# Design review: a nanobody against L1c

This site on L1c, from Saccharomycetales, is mostly loop and mixes nonpolar side chains with polar and acidic ones. The chemical problem is to fit that irregular surface while compensating any polar group that loses its water. All structures and binding effects described here are inferred by computation, not observed in experiments.

Target sequence: MAPNTSRKQKITKTFTVDVSSPVENGVFDPAAYAKYLIDHIKVEGAVGNLGNAVTVQENGSVVTVVSTTKFSGKYLKYLTKKYLKKNQLRDWIRFVSTKTNEYKLSFYQVTPEDEEEDEE

Starting nanobody (VHH): QVQLVESGGGLVQAGGSLRLSCAASGNPGLILSMGWYRQTPGSQRELVATIKGHFFSSAGNTNYVDSVKGRFTISGDNAKNTVYLQMSSLKPEDTAVYYCNLKVLSKPRRRKEDYWGQGTQVTVSS

Predicted complex (target, then binder):
């Protein structure tokens, strides 16, 4: 079979999540979060189908997602909020955009009565 | 409110062992760490050992003062909000009042708060 050249048209996006704050406070494991993302990211409608399309790495307290397929910051936010809820951290930690495709996990500084609306 | 229930202190001969335990009760919010400190009369309270909160997934989750490394082991039971200190090869210099410490984020205000036990005496005779 001739070499596959389909990758010439793909756009590579890189997303970072700085998880240093909850790690420093002893309530967050970057490796477990990275594994959750690997297990739950869907490619072509299926989990466990990352192949070369999506790579998830953790380096210290930064988790990096590199994608050549359709993958958005909103999708990363969705998966991250599900992970936080699964680990009972949703009341304490929010997902905050710092720049385009760059995010961090921060603790809330005020009362939690509007937790579901603190997505910004 | 939040209470710390300590047990396991007492008198022991040098070379002996004791196991301290400390259970957090009430509604502590998000537990950041638990640990043990000790104090002798006329001295400042000294860190002995700490263990980080509910996410005990890495080797970096415990910390010890150098003088107890290899002799003391801290462990936790997340289901019971309880921390243990296994003390082995005890020396007279380990004699002190041992205090349980709990660091949390409180739920109503999301403040970092410290709680302390009343202390338990450990006496190591030579």

Numbering is sequential along each chain and follows no antibody scheme. Each round mutates the parent sequence, the best binder so far. The starting design has no reliably modelled position on the target.

## Round 1: F55->V + L105->F

With F55->V in CDR2 and L105->F in CDR3, predicted binding is essentially unchanged. Binder F105 lies against target W92 and F107, while V55 finds no lasting partner. Bringing these aromatic rings together yields no net gain for the pair, and neither mutation is kept.

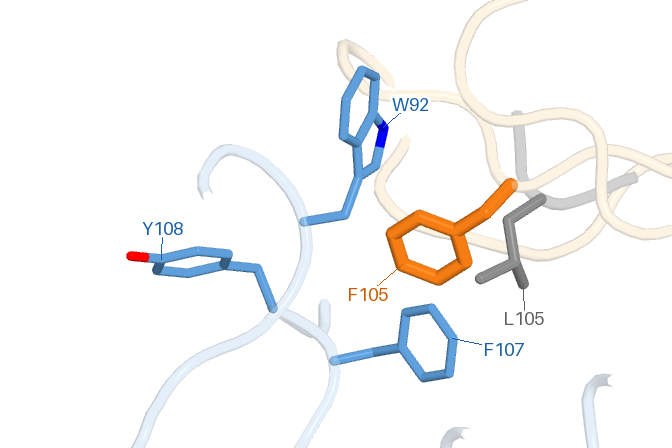
L105->F near target W92, F107 and Y108, with the old side chain gray, the new one orange and target residues blue. Each close-up shows one of several predicted models, with close polar atoms joined by dashes; only those that persist from model to model count as bonds in the text.

## Round 2: F55->R + S106->G

F55->R in CDR2 and S106->G in CDR3 leave predicted affinity about level. One adds positive charge and the other backbone freedom, but the binder's placement remains too uncertain to assign contacts. The parent sequence stays.

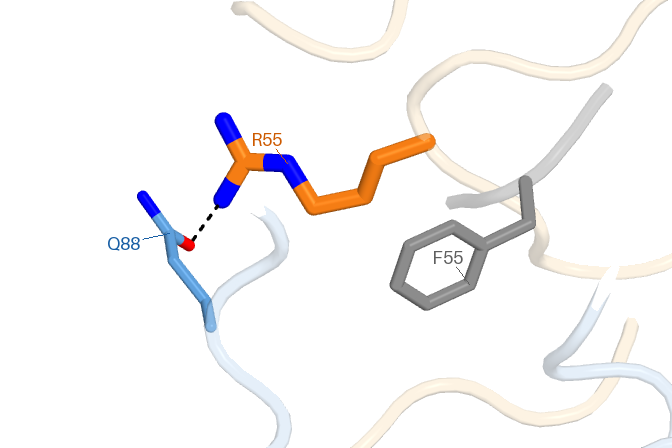
F55->R near target Q88, with the old binder overlaid on the new pose.

## Round 3: L32->N + S106->A

L32->N in CDR1 and S106->A in CDR3 make little difference to predicted binding. Position 32 turns polar and position 106 loses its hydroxyl, yet no clear docking emerges. Both are dropped.

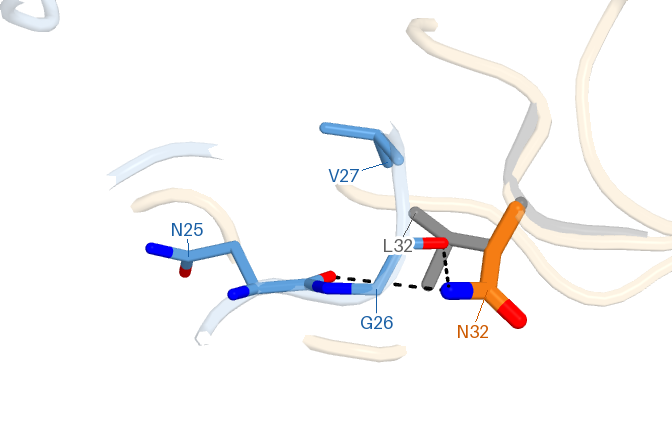
L32->N near target N25, G26 and V27, with the old binder overlaid on the new pose.

## Round 4: L105->G

L105->G in CDR3 is expected to reduce affinity and is discarded. Neither version docks reliably, so contacts cannot explain the loss. Glycine may remove useful nonpolar bulk or loosen the loop.

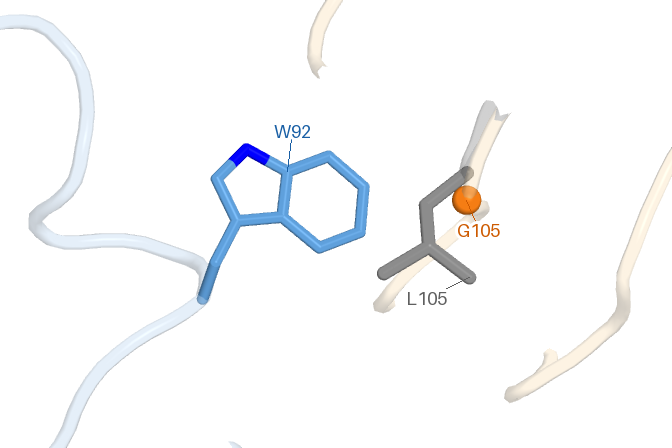
L105->G near target W92, with the old binder overlaid on the new pose.

## Round 5: L32->I + F56->E

Predicted binding is improved by L32->I in CDR1 together with F56->E in CDR2. The binder now takes a defined position, with I32 against target G26 and E56 in a salt bridge to target K86. Glycine leaves its backbone open to a branched side chain, and the charge pair may help orient CDR2, though neither contribution is isolated. Both mutations enter the parent sequence.

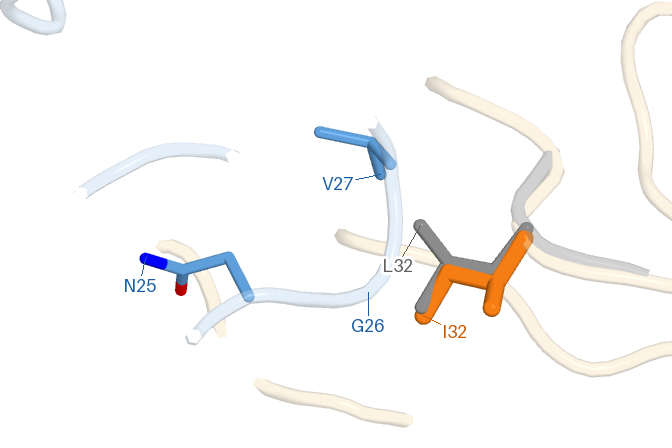
L32->I near target N25, G26 and V27, with the old binder overlaid on the new pose.

## Round 6: K107->R + R110->L

The CDR3 pair K107->R + R110->L gives higher predicted affinity. Binder R107 keeps the lysine's contact with target W92 and adds a hydrogen bond to the backbone of target D91. Binder L110 meets target F107 as the arginine does, but may suit that nonpolar ring better. The gain, which could come from either mutation, survives the loss of contacts from binder P108 and R109 to target D114 and D118, respectively. Both mutations are carried forward.

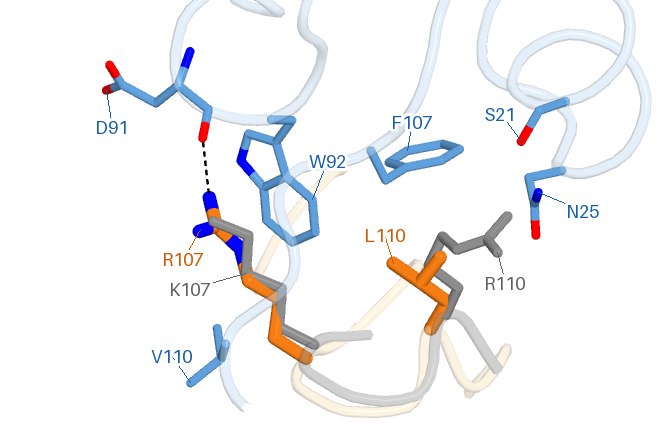
K107->R + R110->L among target residues including D91, W92 and F107.

## Round 7: S106->G + P108->R

After S106->G + P108->R in CDR3, predicted binding is about the same. Position 106 only grazes target W92 either way. Binder P108 rests on target V110, whereas R108 merely brushes target E115 and D118, perhaps too loosely for the opposite charges to help. The parent sequence stands.

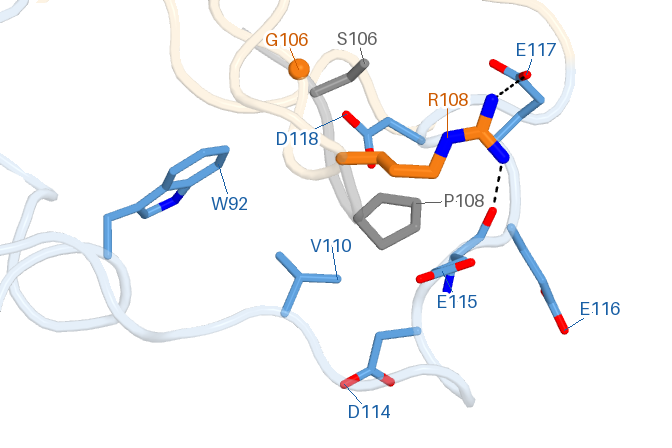
S106->G + P108->R near target W92, V110 and the acidic stretch from D114 to D118.

## Round 8: F55->K + R107->G

F55->K in CDR2 with R107->G in CDR3 makes predicted affinity far lower. In the parent sequence, F55 leans on target N87, while R107 covers target W92 and hydrogen-bonds to the D91 backbone. The variant has no dependable docking and is rejected. Lost packing at either position is a plausible cause.

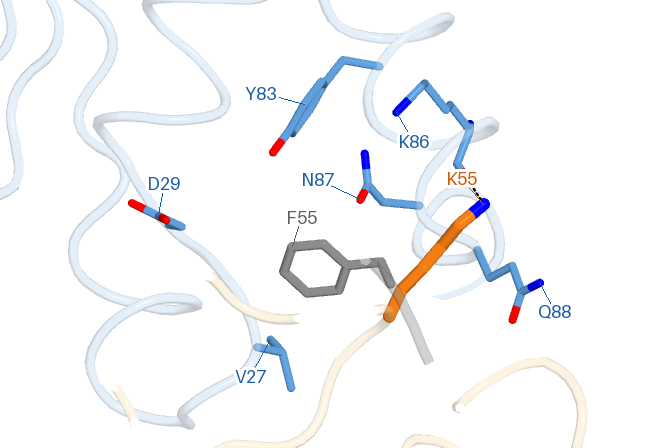
F55->K among target residues including K86, N87 and Q88.

## Round 9: L105->S + R109->G

In CDR3, L105->S + R109->G is expected to reduce affinity sharply. Beforehand, binder L105 sits against target N25 and F107, and R109 has no consistent partner; afterward, the whole placement is uncertain. Together with round 4, this suggests that position 105 needs nonpolar bulk, although G109 could also loosen the loop. Neither is retained.

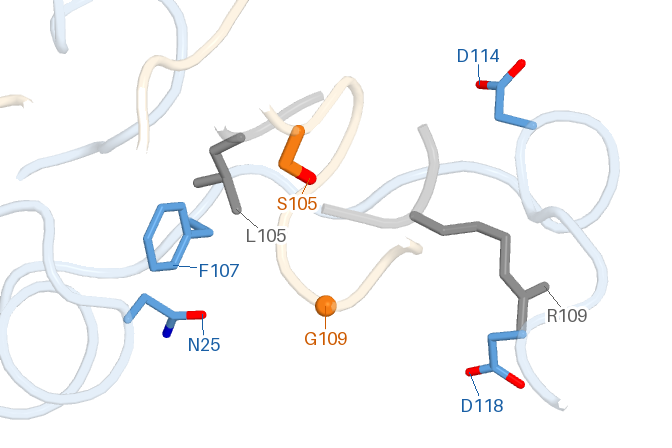
L105->S + R109->G with target N25, F107, D114 and D118.

## Round 10: G29->A + L30->F

With G29->A + L30->F in CDR1, predicted binding is greatly reduced. The parent sequence nestles L30 among target V27, L89 and W92, with G29 skimming W92, but the variant loses its defined position. The phenyl ring may be too large for this hydrophobic cluster, or alanine may disturb the loop. The pair is set aside.

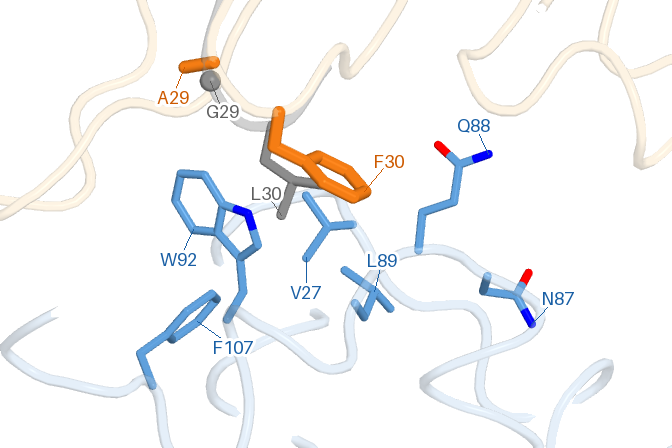
G29->A + L30->F among target residues including V27, L89 and W92.

## Round 11: L30->I

L30->I alone lowers predicted affinity and is not adopted. Isoleucine reaches the same target residues as leucine, V27, L89 and W92, so the partners do not explain the loss. Branching closer to the backbone may fit this CDR1 position less well.

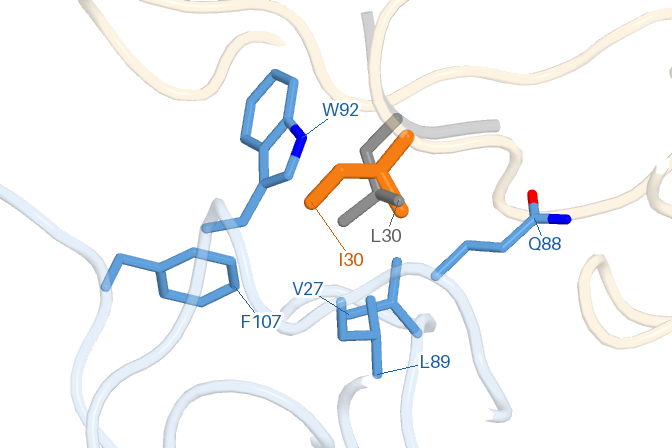
L30->I among target residues including V27, L89 and W92.

## Round 12: G29->R + S57->Y

G29->R in CDR1 and S57->Y in CDR2 leave predicted binding effectively unchanged. Binder R29 presses on target W92, which glycine only skims, and binder L105 also reaches that ring. Y57 meets target A32, K35 and Y36, where serine has no regular contact. The wider footprint brings no predicted advantage, so the parent sequence stays.

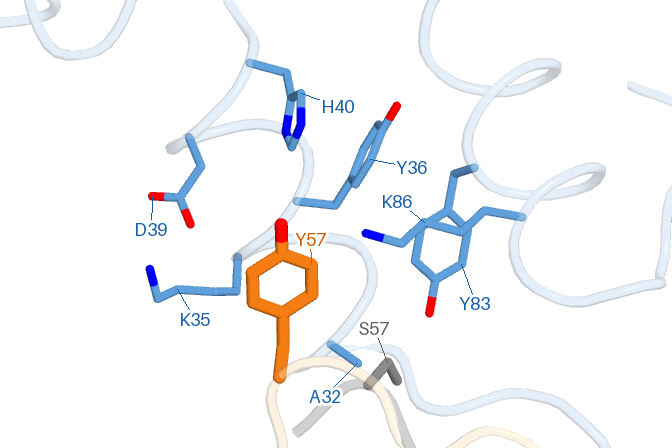
S57->Y among target residues including A32, K35 and Y36.

## Round 13: S106->A + R109->A

Predicted affinity holds roughly steady with S106->A + R109->A in CDR3. Position 106 loses its faint touch on target W92, and position 109 remains unengaged, suggesting that neither side chain matters much. Binder R107 gains a hydrogen bond to the backbone of target V110 without evident benefit. Neither mutation is kept.

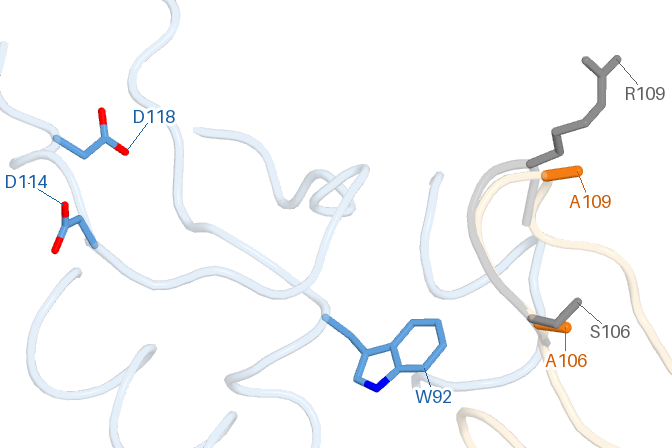
S106->A + R109->A with target W92, D114 and D118.

## Round 14: G53->S

G53->S in CDR2 is expected to enhance affinity substantially. Neither glycine nor serine makes a lasting target contact, but the binder shifts. Its H54 now lies on target V27 and L89, and its E56 forms a backbone hydrogen bond to target D29. The effect appears indirect: serine allows fewer backbone conformations and may position its neighbours better. S53 joins the parent sequence.

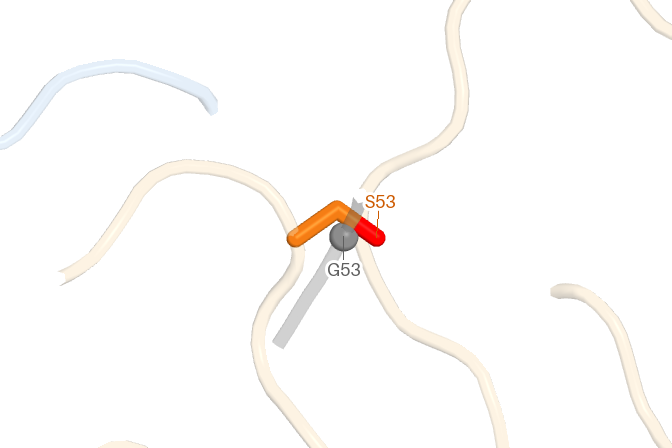
G53->S, with no target residue close enough to be drawn.

## Round 15: H54->N + P108->R

For H54->N in CDR2 with P108->R in CDR3, predicted affinity is much lower. Binder H54 covers target V27 and L89 and hydrogen-bonds to the N87 backbone, whereas N54 only grazes N87. Binder F55 also loses target F28 and D29, and E56 loses its backbone bond to D29. Position 108 gives up just a light touch on target Q109. Since P108->R is tolerated in round 7, albeit in another background, loss of the histidine ring is the likelier cause. Both are rejected.

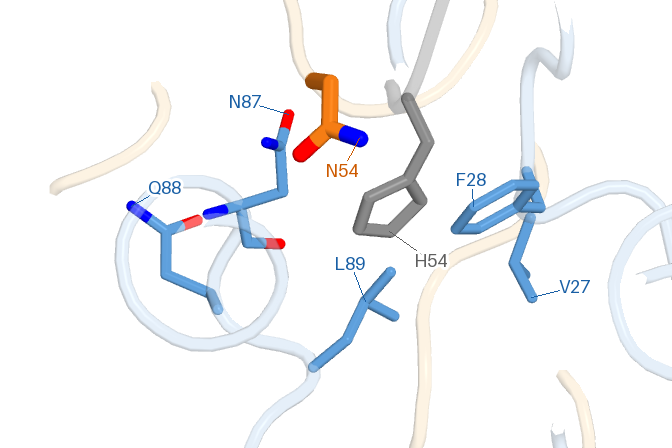
H54->N among target residues including V27, N87 and L89.

## Round 16: A59->G + R107->I

A59->G in CDR2 and R107->I in CDR3 have no clear effect on predicted binding. Position 59 loses a marginal contact with target D29. Binder I107 keeps target W92 and gains target F107, but lacks arginine's bond to the D91 backbone and its contacts with target V110 and T111. Binder L30 also loses target L89. New nonpolar packing may offset these losses. The parent sequence is retained.

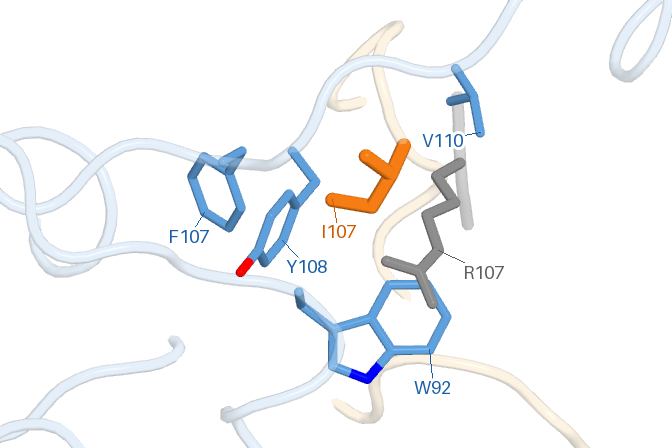
R107->I near target W92, F107, Y108 and V110, with the old binder overlaid on the new pose.

## The resulting design and the target's preferences

The best design comes from round 14 and carries L32->I + G53->S + F56->E + K107->R + R110->L. Its predicted binding is greatly improved over the start, with moderate confidence in the modelled interface.

Final sequence: QVQLVESGGGLVQAGGSLRLSCAASGNPGLIISMGWYRQTPGSQRELVATIKSHFESSAGNTNYVDSVKGRFTISGDNAKNTVYLQMSSLKPEDTAVYYCNLKVLSRPRLRKEDYWGQGTQVTVSS

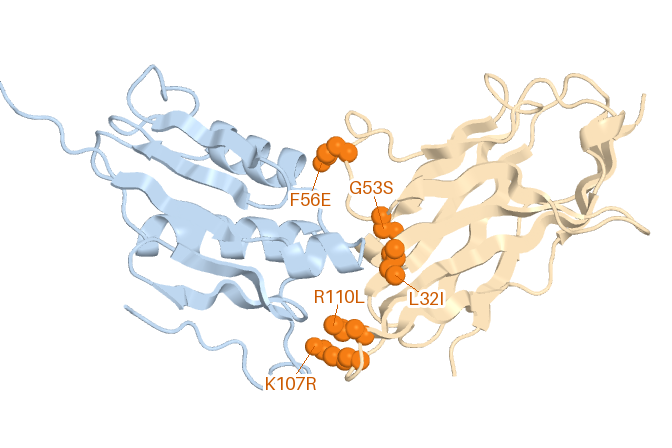
The final complex, with the target pale blue, the binder pale orange and side chains that differ from the start as orange spheres.

The predictions favor closely fitted nonpolar packing supported by hydrogen bonds involving backbone atoms. In CDR1, this means leucine at 30 against target V27, L89 and W92, and isoleucine at 32 over target G26.

In CDR2, they favor serine at 53, apparently for loop shape, and histidine at 54, which both packs and hydrogen-bonds. Binder F55 supplies an aromatic surface to target F28 and D29. Binder E56 makes a backbone bond to target D29 and rests on A32; its earlier salt bridge is absent from the final contacts.

In CDR3, they favor nonpolar bulk at 105 against target N25 and F107, and leucine at 110 on the same ring. Binder position 107 appears to need a substantial side chain against target W92, though not necessarily a charged one.

The predictions argue against isoleucine at 30 and glycine at 105. With less certainty, because the mutations are paired, they also disfavor F30, N54, K55, S105 and G107 in the binder. Reaching toward the target's acidic tail or extending the footprint from binder position 57 shows no predicted benefit in the combinations tried.